Side-chain replacements in a minibinder against MutS2

The starting design is a 67-residue minibinder that lays two helices against endonuclease MutS2 from Planctomycetota. All structures and binding changes here are computed, with nothing measured at the bench.

Target: MSVFDKSQSQKGGFERLLAKIPGFKGYLSKECRRESDKIERDLIAKAFDESREPLRRTVQKVADTGNFDSLRCISGMEPLEKLIEKIGNRIRFADYGYSGFFDTIKVDDAALERMYQFDLGMYEKAEQLSKRTRELPGLAGDADALKAEIEMLTQLVREIDKEFDLREKVLLT

Starting binder: SSEEVEERLEQYDREEARLAAEIFRLNKQLKENPGSPEAPELERQLEAAYAQFEEVQQEDIQLRMAQ

Modelled complex:
């Protein structure tokens, strides 16, 4: 049973699935797939953009507190902020050109299920990135927690980038 | 070395900026002149620019991840 068959038979369940990934409904229509792809990529990139200011604010808060142990974490935050910028831009600008890519893919129930689960996974990680960076300034006085969180956020960003590399392949199969 | 890595990252920044500007210009030309005789060539140039942009971005990201 496909995601769409199950969702259609469960009125509230279908609405909840669509609410998690704004714009995914456009993949149901061949005419809207490229626009839907851009919407999803823009949502992920927006979460990346929103994560950058809390990182800069955390650097400033650490600098203002004068905590020597936390100051050593600043060297990890600048590379992370840059990585977020670069990966966010890669996702935002990955338009696959004008090659007609979305016109040639075969979309059946299995493909829609793969696309849904793949995009949901990426979107949830992007939202996790945004949420955790907003909470990061609260760790400024706890150097061990701050260092661990920066390392976890760096790994999360790497995971999203790696998964994005696979996205085109998921769409083709 | 640290200096060699920084020089490479600056080169990626410049290449990405150039490609982003080229992509913006080509998209604008296509949008302003839809269906023109030049559109197929502009579309080929745009596809090539996106492919180059993706390659440079991936190399930039990989280098940053290796640090």
């Amino acid at each position: 049973m496909s995601v769409f068959d199950k969702s259609q038979s469960q009125k509230g369940g279908f609405e909840r699935l669509l609410a998690k990934i704004p714009g995914f409904k456009g993949y149901l229509s061949k005419e809207c797939r490229r626009e839907s792809d851009k919407i999803e990529r823009d949502l992920i990139a927006k979460a990346f953009d929103e994560s950058r200011e809390p990182l800069r604010r955390t650097v400033q808060k650490v600098a203002d507190t004068g905590n020597f142990d936390s100051l050593r974490c600043i060297s990890g935050m600048e590379p992370l902020e840059k990585l977020i910028e670069k990966i966010g831009n890669r996702i935002r600008f990955a338009d696959y050109g004008y090659s007609g890519f979305f016109d040639t893919i075969k979309v059946d129930d299995a493909a829609l299920e793969r696309m849904y689960q793949f995009d949901l996974g990426m979107y949830e990680k992007a939202e996790q990135l945004s949420k955790r960076t907003r909470e990061l300034p609260g760790l400024a006085g706890d150097a061990d927690a701050l260092k661990a969180e920066i390392e976890m956020l760096t790994q999360l960003v790497r995971e999203i980038d790696k998964e994005f590399d696979l996205r085109e392949k998921v769409l083709l199969t | 070395s640290s200096e060699e890595v920084e020089e490479r990252l600056e080169q990626y920044d410049r290449e990405e900026a150039r490609l982003a500007a080229e992509i913006f210009r080509l998209n604008k030309q296509l949008k302003e002149n839809p269906g023109s005789p030049e559109a197929p060539e502009l579309e080929r140039q745009l596809e090539a620019a996106y492919a180059q942009f993706e390659e440079v971005q991936q190399e930039d990201i990989q280098l940053r991840m290796a640090q």

On binder helix 1, D13 and E16 form salt bridges with target K86, and N27 hydrogen-bonds to target Y98. On helix 2, L46, Y50 and F53 rest against target Y98, D95 and F93 respectively. Binder Q57, Q58 and I61 gather around target R90, D60 and R64 lie against target K86, and M65 reaches target L83, R158 and D161.

Round 1 tries M65→L, and computed binding goes down sharply. Near the end of helix 2, methionine packs against target L83, R158 and D161, with a backbone hydrogen bond to R158. The leucine variant cannot be placed reliably, perhaps because its shorter, branched side chain fails to span that patch.

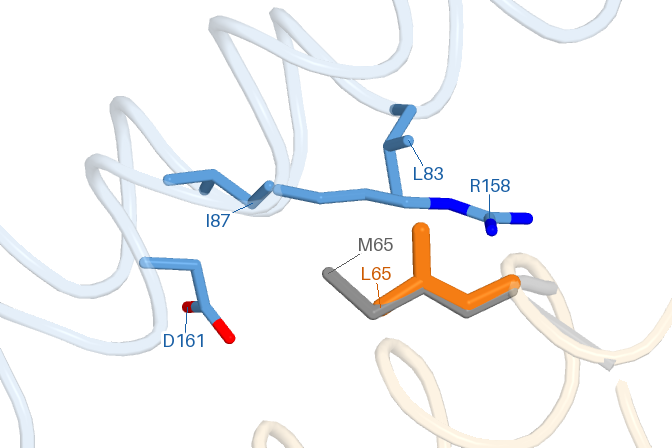
M65→L overlaid on the earlier pose near target L83, I87, R158 and D161, with the old side chain gray, the new one orange and target residues blue. The close-ups each come from a single predicted structure, whose polar contacts are dashed; some don't hold up in repeat predictions, and the text doesn't count them.

With M65→I in round 2, the design is predicted to bind far more weakly than the starting sequence, again without a dependable pose. Isoleucine is also hydrophobic but branches next to the backbone. Together, these replacements suggest that methionine's reach and flexibility matter beyond its greasiness.

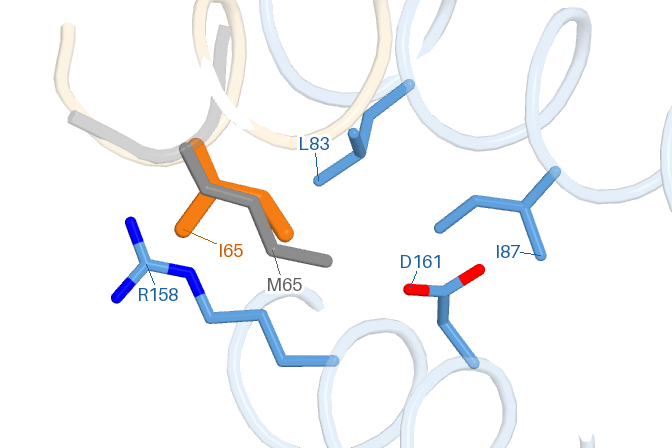
M65→I superimposed on the earlier pose, with target L83, I87, R158 and D161.

Round 3 makes Y50→R, and predicted binding is weaker. Arginine keeps tyrosine's contact with target D95 and adds a salt bridge to it. However, binder L46 and F53 lose their packing against target Y98 and F93, and binder Q58 loses a hydrogen bond to target D165. Those losses may outweigh the new charge pair.

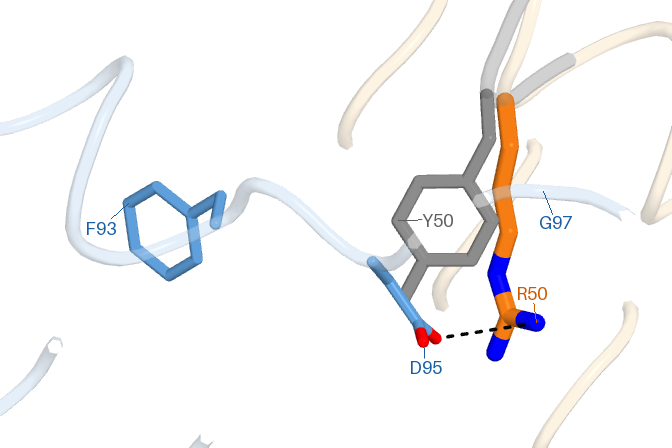
Y50→R beside target F93, D95 and G97.

R64→Q, in round 4, sends computed binding far down. The arginine lies against target K86, positive beside positive, yet neutralizing it leaves no trustworthy pose. Its long side chain may contribute more in packing than it costs in repulsion, especially with acidic binder residues nearby.

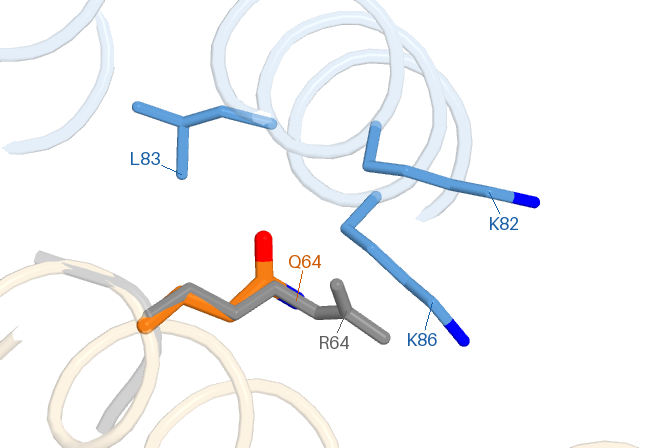
R64→Q laid over the earlier pose, near target K82, L83 and K86.

In round 5, D60→Q makes predicted binding much weaker. Aspartate both touches target K86 and forms a salt bridge with it. Glutamine cannot pair charges, a plausible cause, though the variant's placement is too uncertain to inspect.

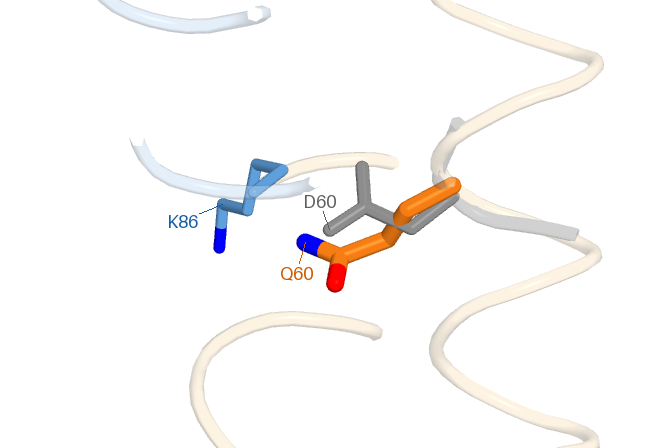
D60→Q and target K86, overlaid in the earlier pose.

Round 6 brings F53→L, which is predicted to bind much more weakly. Binder F53 meets target F93, one aromatic against another. Leucine is smaller and has no flat face, which may explain why no clear binding position emerges.

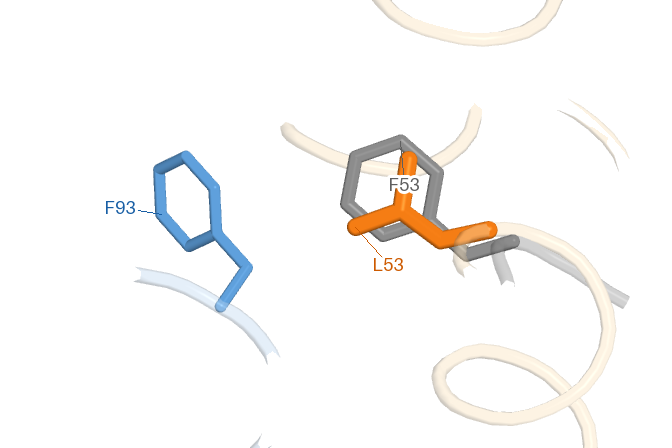
F53→L superimposed on the earlier pose beside target F93.

For L30→E in round 7, computed binding goes down steeply. This helix 1 leucine only grazes target Y98, and the glutamate variant has no reliable pose, so the contacts do not explain the size of the drop. A charge here might disturb the binder's own helix packing.

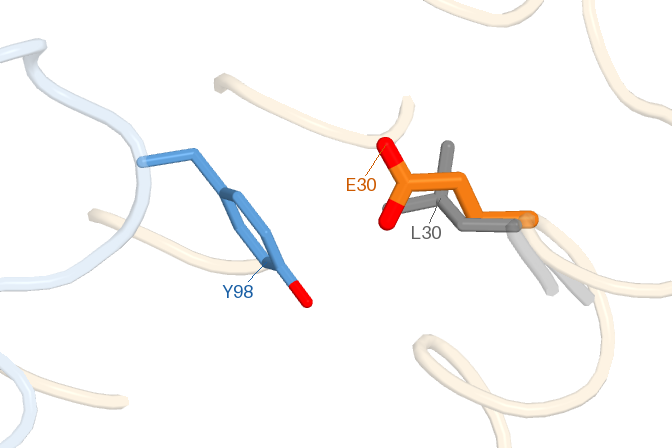
L30→E placed on the earlier pose next to target Y98.

Round 8 tests D13→A, and predicted binding is far weaker. Alanine removes the helix 1 carboxylate that pairs with target K86, and the docking becomes uncertain. As with binder D60, the inference is that negative charge near this lysine helps hold the complex together.

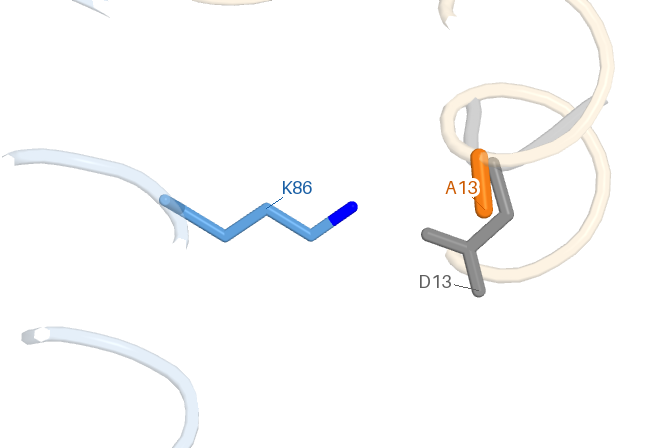
D13→A with target K86, shown on the earlier pose.

Round 9 tests E47→H, and computed binding goes up. On helix 2, glutamate brushes target S99, while histidine brushes Y98 instead. Meanwhile, binder L46 and Y50 stop packing against target Y98 and D95, and binder Q58 loses its hydrogen bond to target D165. These contacts offer no clear reason for the gain. The H47 design becomes the current lead.

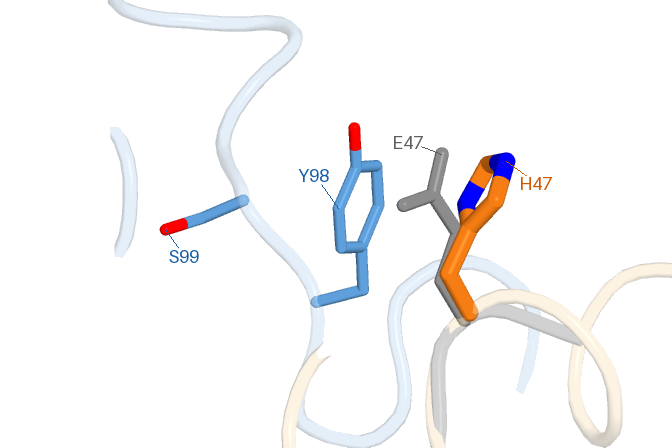
E47→H alongside target Y98 and S99.

Adding L46→F in round 10 leaves predicted binding much weaker than the current lead's. Binder L46 now only skims target Y96 and G97, and the variant cannot be positioned with confidence. The bulkier ring may fit poorly, against either the target or the binder's other helix.

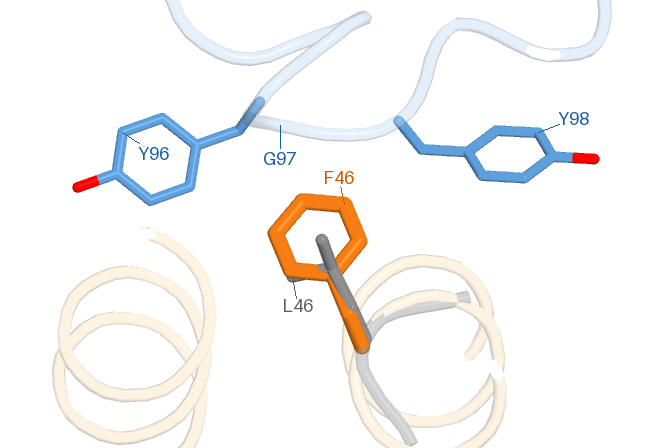
L46→F overlaid on the earlier pose, with target Y96, G97 and Y98.

With A20→I in round 11, computed binding stays about level. This helix 1 alanine has no consistent target contact, whereas isoleucine reaches target F93, and binder R64 picks up packing against target K82. The extra contact brings no evident benefit, so the current lead keeps alanine.

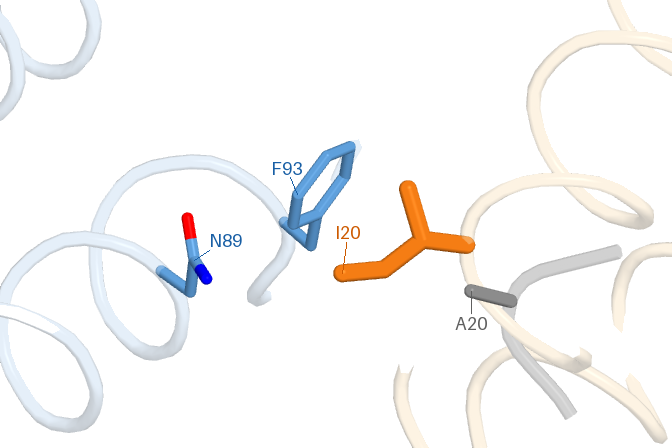
A20→I near target N89 and F93.

The round 12 variant, Y50→K, is predicted to bind more weakly. Tyrosine sits lightly against target F93, D95 and Y96, while lysine packs against D95 and forms a salt bridge with it. Arginine and lysine both make that bridge and both fall short, suggesting that this partly aromatic patch prefers a ring to a positive charge.

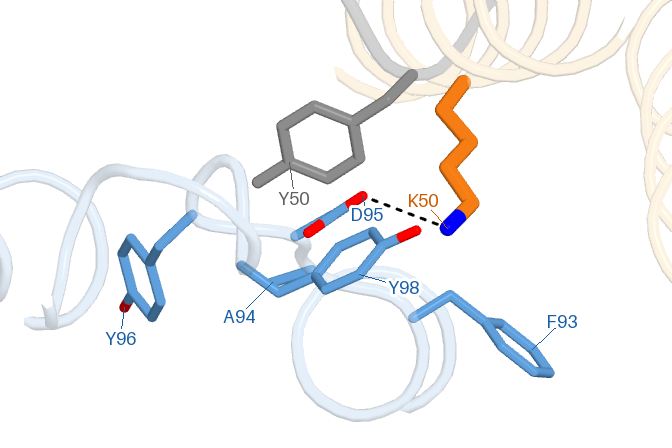
Y50→K among target F93, A94, D95, Y96 and Y98.

Round 13 tries L46→D, and computed binding goes a long way down. Leucine's faint contact with target Y96 and G97 gives way to an unresolved pose. Since both a large ring and a small acid fare badly, the position may need a medium-sized hydrophobic residue, possibly to support the binder's fold.

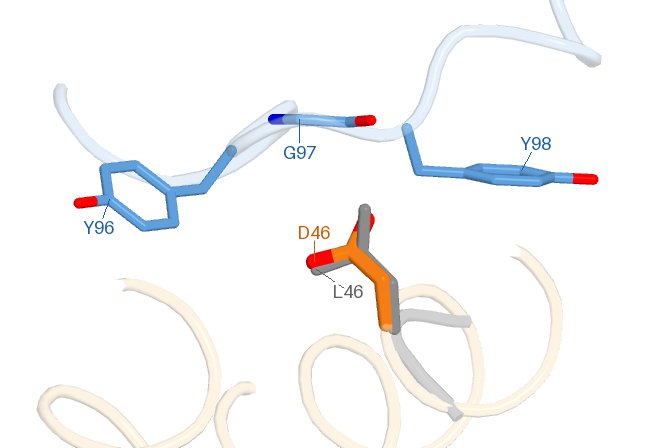
L46→D laid over the earlier pose beside target Y96, G97 and Y98.

In round 14, Q57→N makes predicted binding much stronger. Shorter by one methylene, asparagine retains glutamine's packing against target R90 and adds a hydrogen bond to the backbone of target K86. Binder A20 and I23 also settle against target F93, and binder F53 against target N89. The shorter amide may let both helices seat more closely. N57 joins H47 in the current lead.

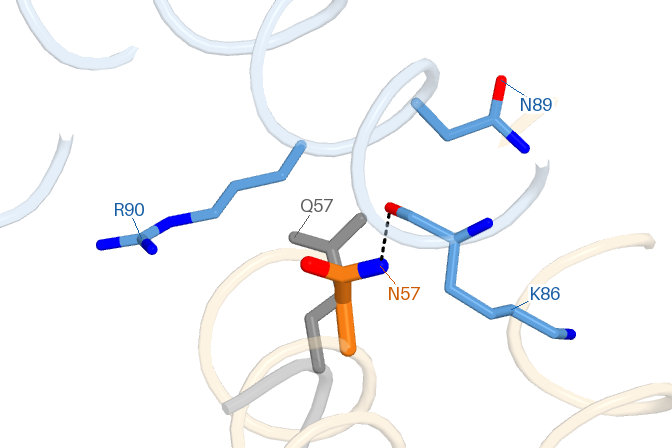
Q57→N with target K86, N89 and R90.

F53→W follows in round 15, and the design is predicted to bind far more weakly. Tryptophan keeps phenylalanine's contacts with target N89 and F93 and extends to R90. But binder N57 loses its packing against that arginine, and binder I23 shifts from target F93 to Y96. The larger ring seems to displace its neighbors. Given the earlier leucine result, phenylalanine looks like the better size.

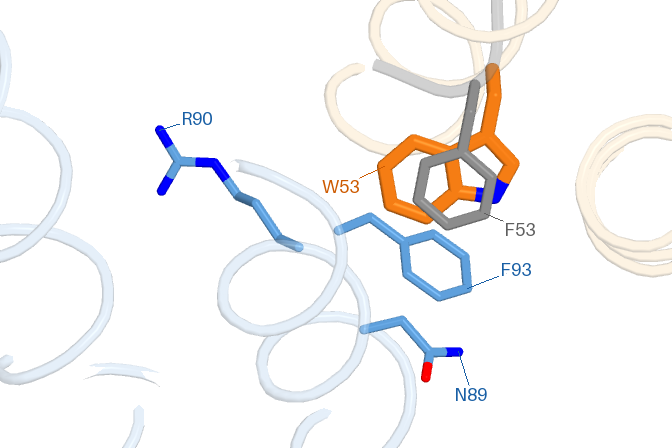
F53→W beside target N89, R90 and F93.

Round 16 makes E16→Q, and computed binding goes down. The salt bridge from helix 1 to target K86 becomes a hydrogen bond, while binder Q58 gains contact with target R90. Because the two side chains are so similar in shape, the missing charge is the likely cause.

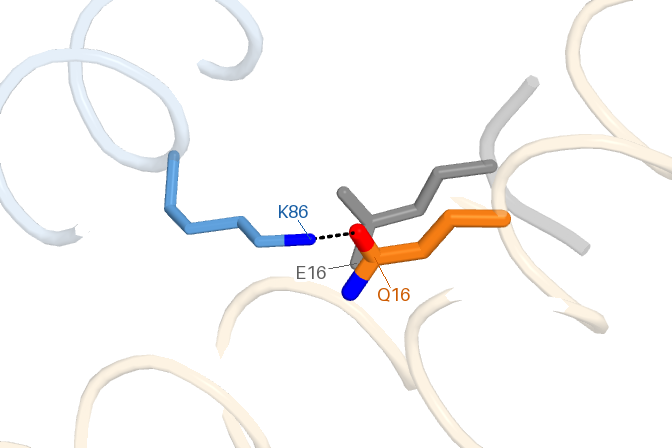
E16→Q next to target K86.

The best design overall carries E47→H + Q57→N. It has a confidently modelled interface and is predicted to bind much more tightly than the start.

Final binder: SSEEVEERLEQYDREEARLAAEIFRLNKQLKENPGSPEAPELERQLHAAYAQFEEVNQEDIQLRMAQ

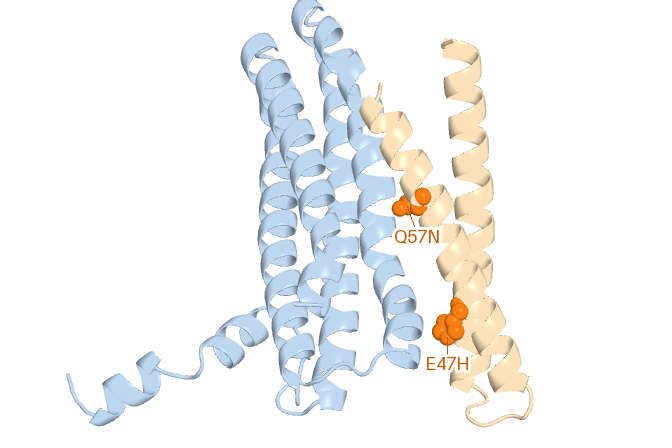
The whole final complex, with the target pale blue, the binder pale orange and the replaced side chains, H47 and N57, as orange spheres.

Against this target, the predictions favor acidic side chains around target K86, supplied by binder D13, E16 and D60, with D13 also reaching target K82. They favor a short amide at binder 57 to meet the target backbone, and phenylalanine at 53 against target F93, which binder A20, I23, F24 and Y50 also surround. Farther along helix 2, I61 covers target K86, I87 and R90, and the long side chains of binder R64 and M65 are preferred to the alternatives tried. At the edge of the interface, histidine is favored over glutamate at binder 47, for unclear reasons.

On the binder, the predictions argue against neutralizing those acids or R64, putting branched side chains at 65, shrinking or enlarging F53, trading Y50 for a positive charge, or swapping the leucines at 30 and 46 for acids, or L46 for a bulky ring. They favor a close overall fit, which an added contact or salt bridge does not by itself guarantee.